User: A phenylalanine sits in a loop of my target, a DUF1330 domain-containing protein from Gammaproteobacteria, at a site that also spans helices and strands. I have a 92-residue minibinder against it.

Target: MKCYAIGEINFSDHHWVNDYLKNVTPLVENLGGIYLARTPSVELLEGEGGAPQTVVLIQFPSKEVAMKFYHSDEYESYKKARKDGSHGRFMLVDGHDVALDQI

Starting binder: MRTIQVLSFSAATVADLENGGEPVIVILEYRDADGDRDYAATEQTAENLRVETDDFVIELQEDGSLLVYDKETEETYLLYRDERGRVVLERQ

The two are predicted to dock like this:
Amino acid sequence: MKCYAIGEINFSDHHWVNDYLKNVTPLVENLGGIYLARTPSVELLEGEGGAPQTVVLIQFPSKEVAMKFYHSDEYESYKKARKDGSHGRFMLVDGHDVALDQI
Amino acid sequence: MRTIQVLSFSAATVADLENGGEPVIVILEYRDADGDRDYAATEQTAENLRVETDDFVIELQEDGSLLVYDKETEETYLLYRDERGRVVLERQ
């Protein structure tokens, strides 16, 4: 079952971003992650607070792999830099429509 | 000529920045001279509208558009959001 990571990113500074992108992109890809979106072209159709500056959508082969990435030692310093230099939500979503489940 | 992708663009006018608005942050993805993937990240403030990286000069215009000069190819681009909010990078 695929797992999707959804990141809503609003940058508070820029100094961390180059190193993050250079090192985290291959880390995600080497684990089988696929960037389905990484874009500033975000249209807020409804809701409050405005669209995030950037949205990232990553498909992982499983939730286990997504969690392995998120908690890995290799990601830890980059995760801290992102958290210190931005704000927004970062969520994992199972690639499953529970409405299609049958009892 | 090389391909440049915009990963982030927080649009604001110079007037917005002078009135205490948040900095404009621009993040570009491109291929360097060796063909390797690289990134440029800049931050424009009311005190510093023109920012230089290793490969680009990026300058915020009064209307909130940005002039992006590629130092390697010597090409200039205009970066802006159109009337529908889409991000446009247009070679000049």

Expert: That is the target's F11. All structures and binding effects here come from prediction, not laboratory testing. Each step mutates the parent sequence, the best binder so far.

User: Does A11G+T42V+V88Y reduce affinity?

Expert: No, predicted affinity rises, making this the parent sequence. Binder positions 11 and 88 have no steady contact, and 42 still only grazes target H14, so the effect may be indirect. Beside position 88, binder R86 gains a salt bridge to target E43, and binder V87 now meets target S41.

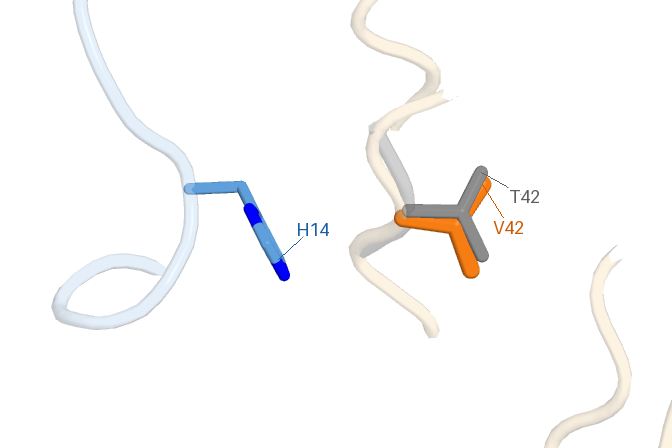
T42V beside target H14, with the old side chain gray, the new one orange and target residues blue. Dashes in these pictures mark polar contacts in a single prediction; a bond that most other predictions lack is treated as absent in the text.

User: Is E43D+R86L neutral for binding?

Expert: Yes, about neutral in the prediction, so the parent sequence stays. The shorter binder D43 still touches target H14 but loses the hydrogen bond, and uncharged L86 gives up the bridge to target E43. Both links seem dispensable, unless binder A41's regained contact with H14 compensates.

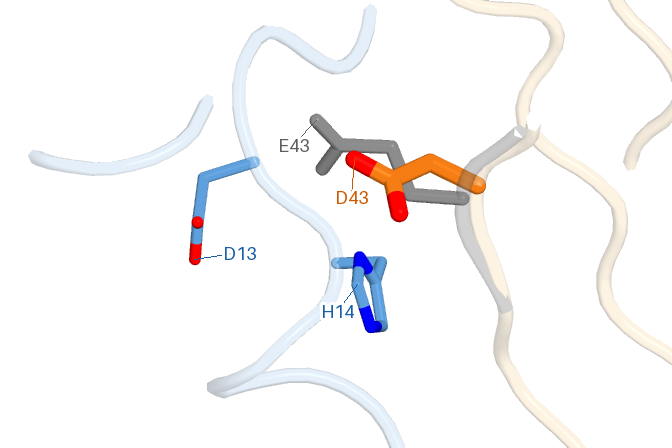
E43D with target D13 and H14.

User: Say whether S8A+S10T raises binding.

Expert: It is predicted to, and both mutations carry forward. Binder A8 loses a hydrogen bond to target T54 but stays against F11, whose ring may prefer a nonpolar neighbor. In the adjoining binder loop, T10 still meets target Q53, while binder I25 gains target H14.

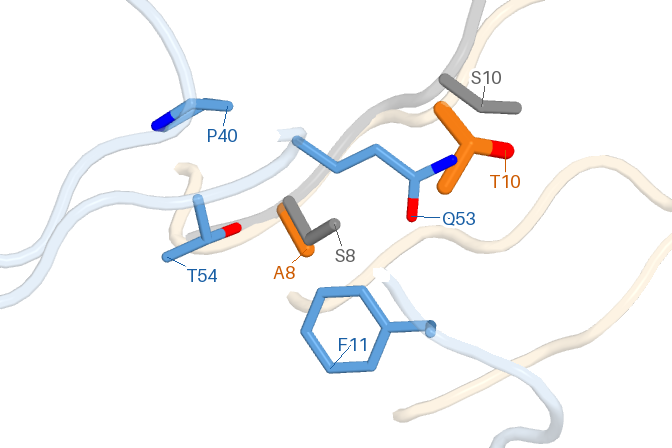
S8A+S10T with target F11, P40, Q53 and T54.

User: Explain what T10S+V87T does to binding.

Expert: It greatly impairs modelled binding. Both positions keep their contacts, though binder I25 loses target H14. Threonine at 87 puts a hydroxyl in place of a methyl near target P40, plausibly a poor match for that nonpolar ring.

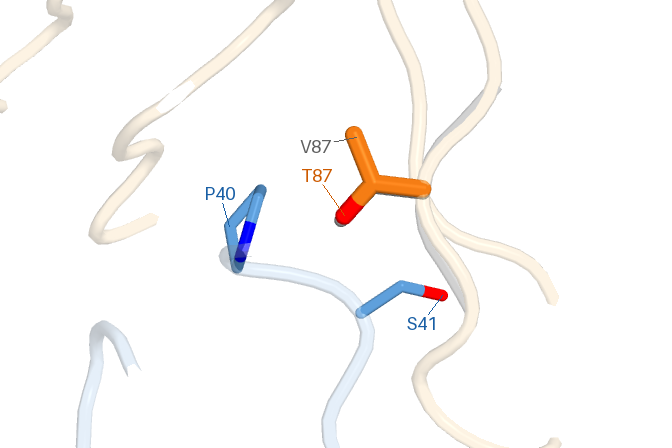
V87T with target P40 and S41.

User: Does M1G+I27V lower affinity?

Expert: No, computed affinity increases, and this becomes the parent sequence. Binder position 1 has no steady contact either way. On strand 2, the smaller V27 keeps target V17 and lets go of F11. The contacts don't explain the gain.

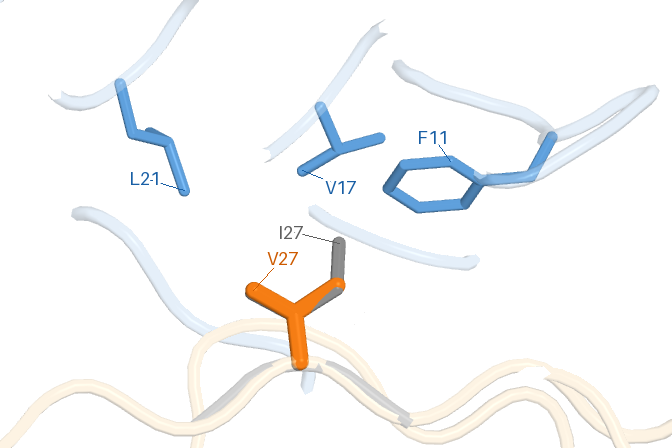
I27V with target F11, V17 and L21.

User: Is V6I+L7Q a neutral change?

Expert: No, it is predicted to be very detrimental. On binder strand 1, I6 still rests on target P40. Q7 adds a hydrogen bond to target R38, but binder E29 loses its salt bridge to that arginine. A polar amide may also suit target L21 less than leucine does.

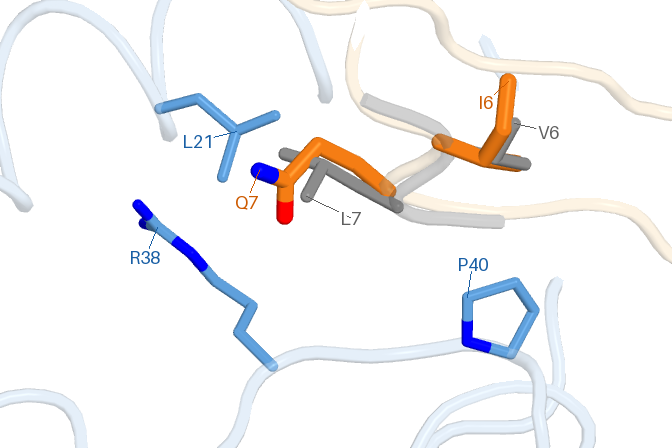
V6I+L7Q with target L21, R38 and P40.

User: Say whether I25Y+Y39F+V87S strengthens binding.

Expert: It doesn't; predicted binding falls sharply. Binder Y25 adds a hydrogen bond to the backbone of target S12, and F39 keeps the tyrosine's contacts. S87 no longer packs against target P40 and S41, and binder R81 loses its bond to P40's backbone. Loosening there could outweigh the new bond.

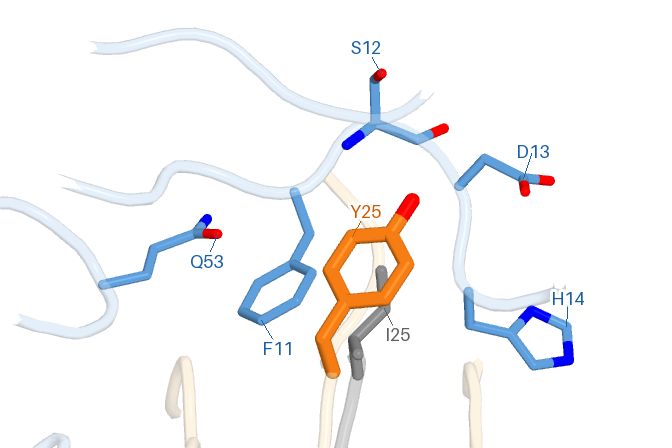
I25Y with target F11, S12, D13, H14 and Q53.

User: What does R37H+V87P do?

Expert: It severely weakens computed binding. Binder H37 loses the arginine's salt bridge to target E29. Proline has no backbone NH, and P87 drops the hydrogen bond to target S41. Binder V6 and R81 also lose target P40, and binder E29 loses target R38.

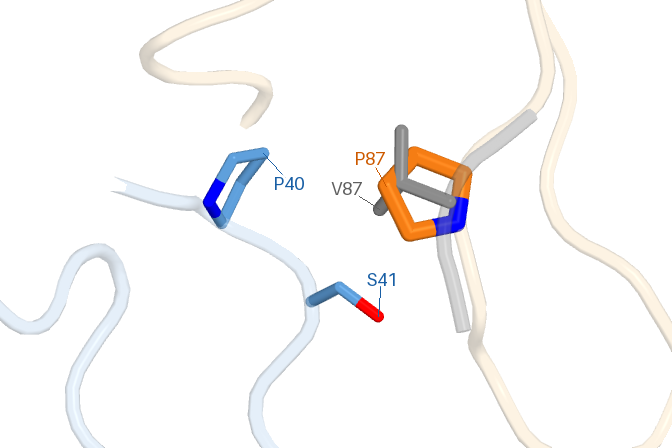
V87P with target P40 and S41.

User: Does V27T+R37P reduce affinity?

Expert: Yes, modelled affinity decreases. Binder T27 still touches target V17, but brings a hydroxyl to a hydrophobic contact. P37 forfeits the bridge to target E29 and may distort binder strand 3.

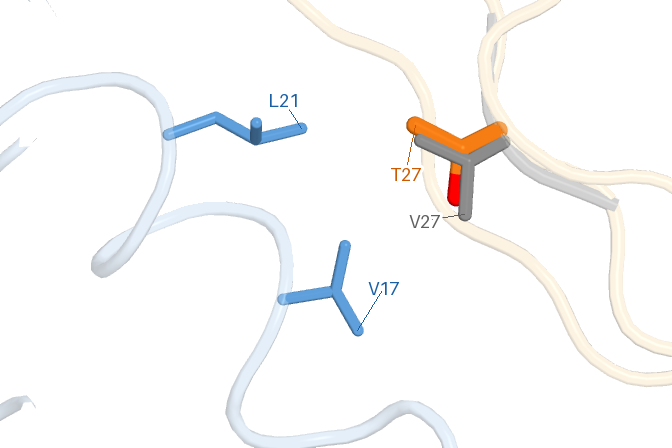
V27T with target V17 and L21.

User: Is A8S+D38E neutral?

Expert: No, the prediction is much worse. Binder S8 recovers its hydrogen bond to target T54, and E38 keeps the salt bridge to target K22, so the contacts don't explain it. A hydroxyl beside target F11, or the longer acid, may be costly.

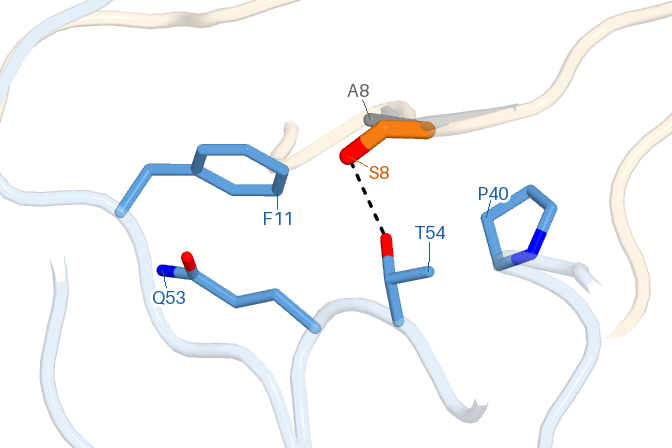
A8S with target F11, P40, Q53 and T54.

User: Tell me whether L7E+R86Y raises binding.

Expert: It doesn't; predicted binding drops. Binder E7 forms a salt bridge with target R38, but loses target L21, and binder E29's bridge to R38 disappears. Y86 hydrogen-bonds to target E43. As with glutamine at 7, new polar links seem a poor trade for leucine's hydrophobic contact.

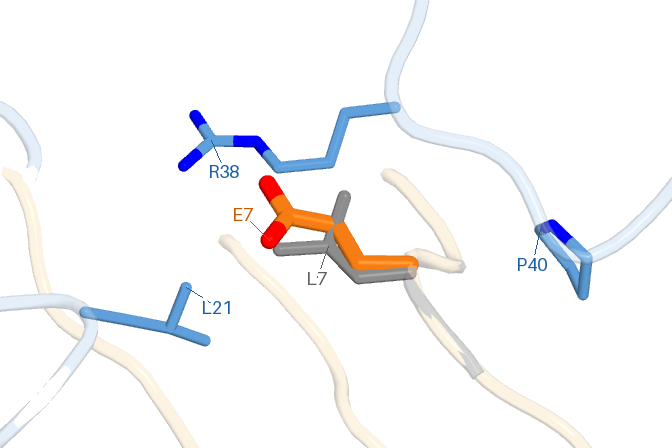
L7E with target L21, R38 and P40.

User: Explain the effect of V27Y+D38K.

Expert: It badly impairs modelled binding. Binder Y27 reaches target L21 and the backbone of H14, but K38 replaces the acid paired with target K22 with a like charge. Binder Y39 also loses its backbone bond to target N18. Repulsion or the tyrosine's bulk could be responsible.

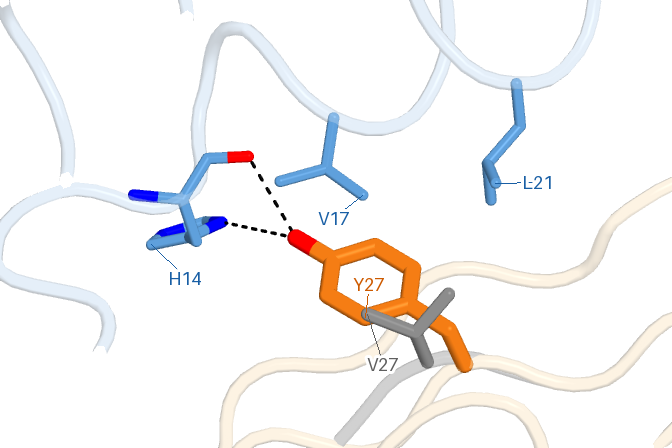
V27Y with target H14, V17 and L21.

User: Does T10E+R37E cost affinity?

Expert: Yes, a great deal, by prediction. Binder E10 gains a hydrogen bond to target Q53. E37 removes the like-charge pairing with target R38, yet hardly touches it and loses the bridge to target E29. That bridge may matter more than the repulsion.

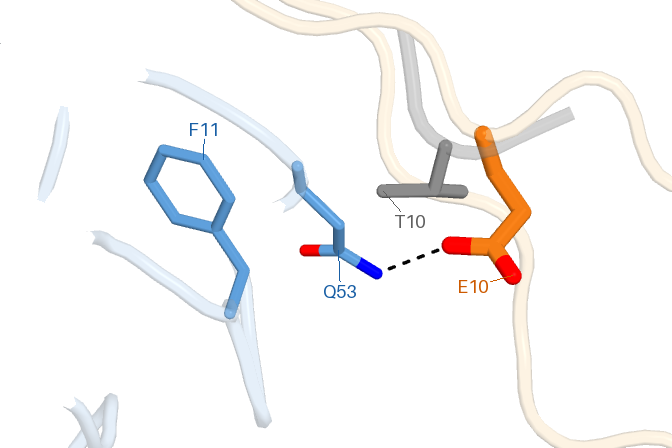
T10E with target F11 and Q53.

User: Is T10S+D38N+Q44L neutral for binding?

Expert: No, it is computed to be detrimental. Uncharged binder N38 only brushes target N18 and K22, losing the salt bridge, and position 44 remains without steady contact. S10 keeps target Q53, but binder I25 again loses target H14, hinting that T10 supports that contact.

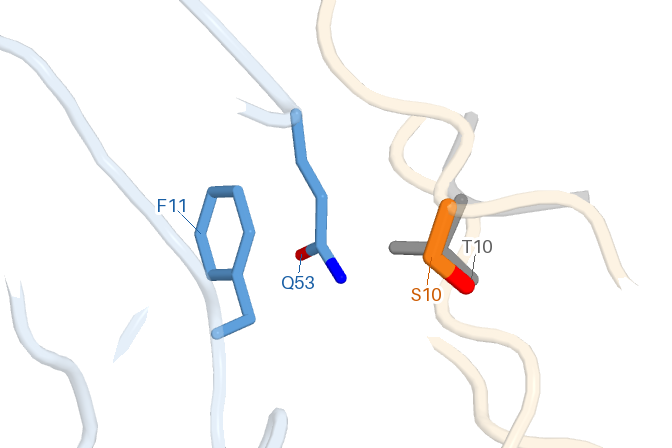
T10S with target F11 and Q53.

User: Say whether A8L+R37N+G85P improves binding.

Expert: It doesn't; the prediction is far worse, with no reliable placement of the binder, so explanations are guesses. L8 might crowd target F11, N37 cannot form a salt bridge with target E29, and P85 might strain binder strand 8.

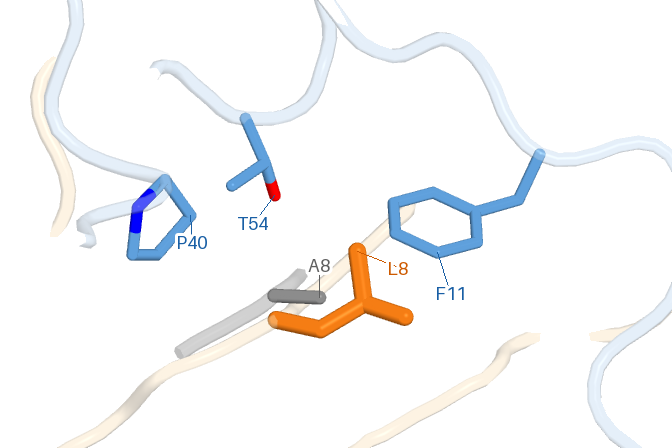
A8L with target F11, P40 and T54.

User: What does A8F+Y39W do to binding?

Expert: It strongly reduces predicted binding. Binder F8 extends from target F11 to V17 and T54, but binder A41 loses V17. W39 keeps target L21 and K22 while losing the backbone bond to N18. The larger rings may push binder strand 3 out of position.

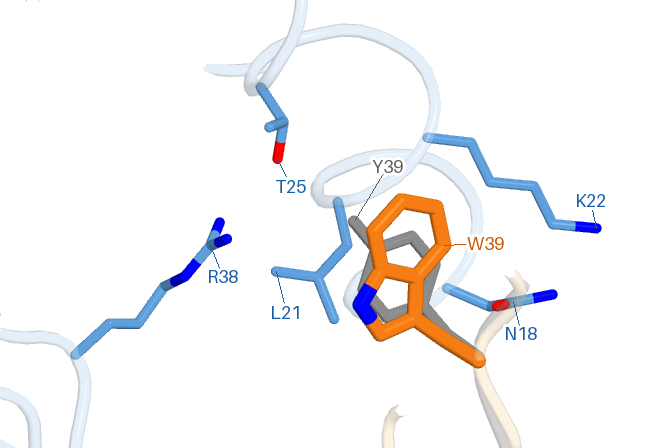
Y39W with target N18, L21, K22, T25 and R38.

User: Which design is best overall, and what does this target want?

Expert: The best carries A11G+T42V+V88Y, S8A+S10T and M1G+I27V, and is predicted to bind far better than the start, with a confidently modelled interface.

Final binder: GRTIQVLAFTGATVADLENGGEPVIVVLEYRDADGDRDYAAVEQTAENLRVETDDFVIELQEDGSLLVYDKETEETYLLYRDERGRVYLERQ

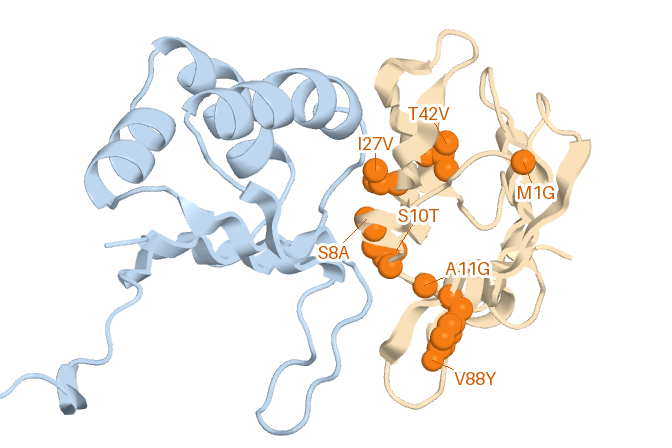
The final complex, target pale blue and binder pale orange, with side chains that differ from the start as orange spheres.

Mutations always come in groups here, so single-position preferences are inferences. The predictions favor compact nonpolar binder residues: A8 against target F11, V27 against V17, I25 along F11, D13 and H14, L7 against L21 and R38, and V6 and V87 against P40. Binder T10 suits target Q53, and binder Y39 covers target L21 and K22. Binder positions 7, 39 and 87 also supply backbone hydrogen bonds to target T54, N18 and S41 respectively.

Among charges, the predictions favor binder R37 with target E29, binder D38 with target K22, and binder E29 with target R38. Binder positions 43 and 86 look more tolerant. They disfavor bulk at binder positions 8 and 27, polar side chains at 7 and 87, proline in the contacting strands, and trading hydrophobic contacts or those salt bridges for extra hydrogen bonds.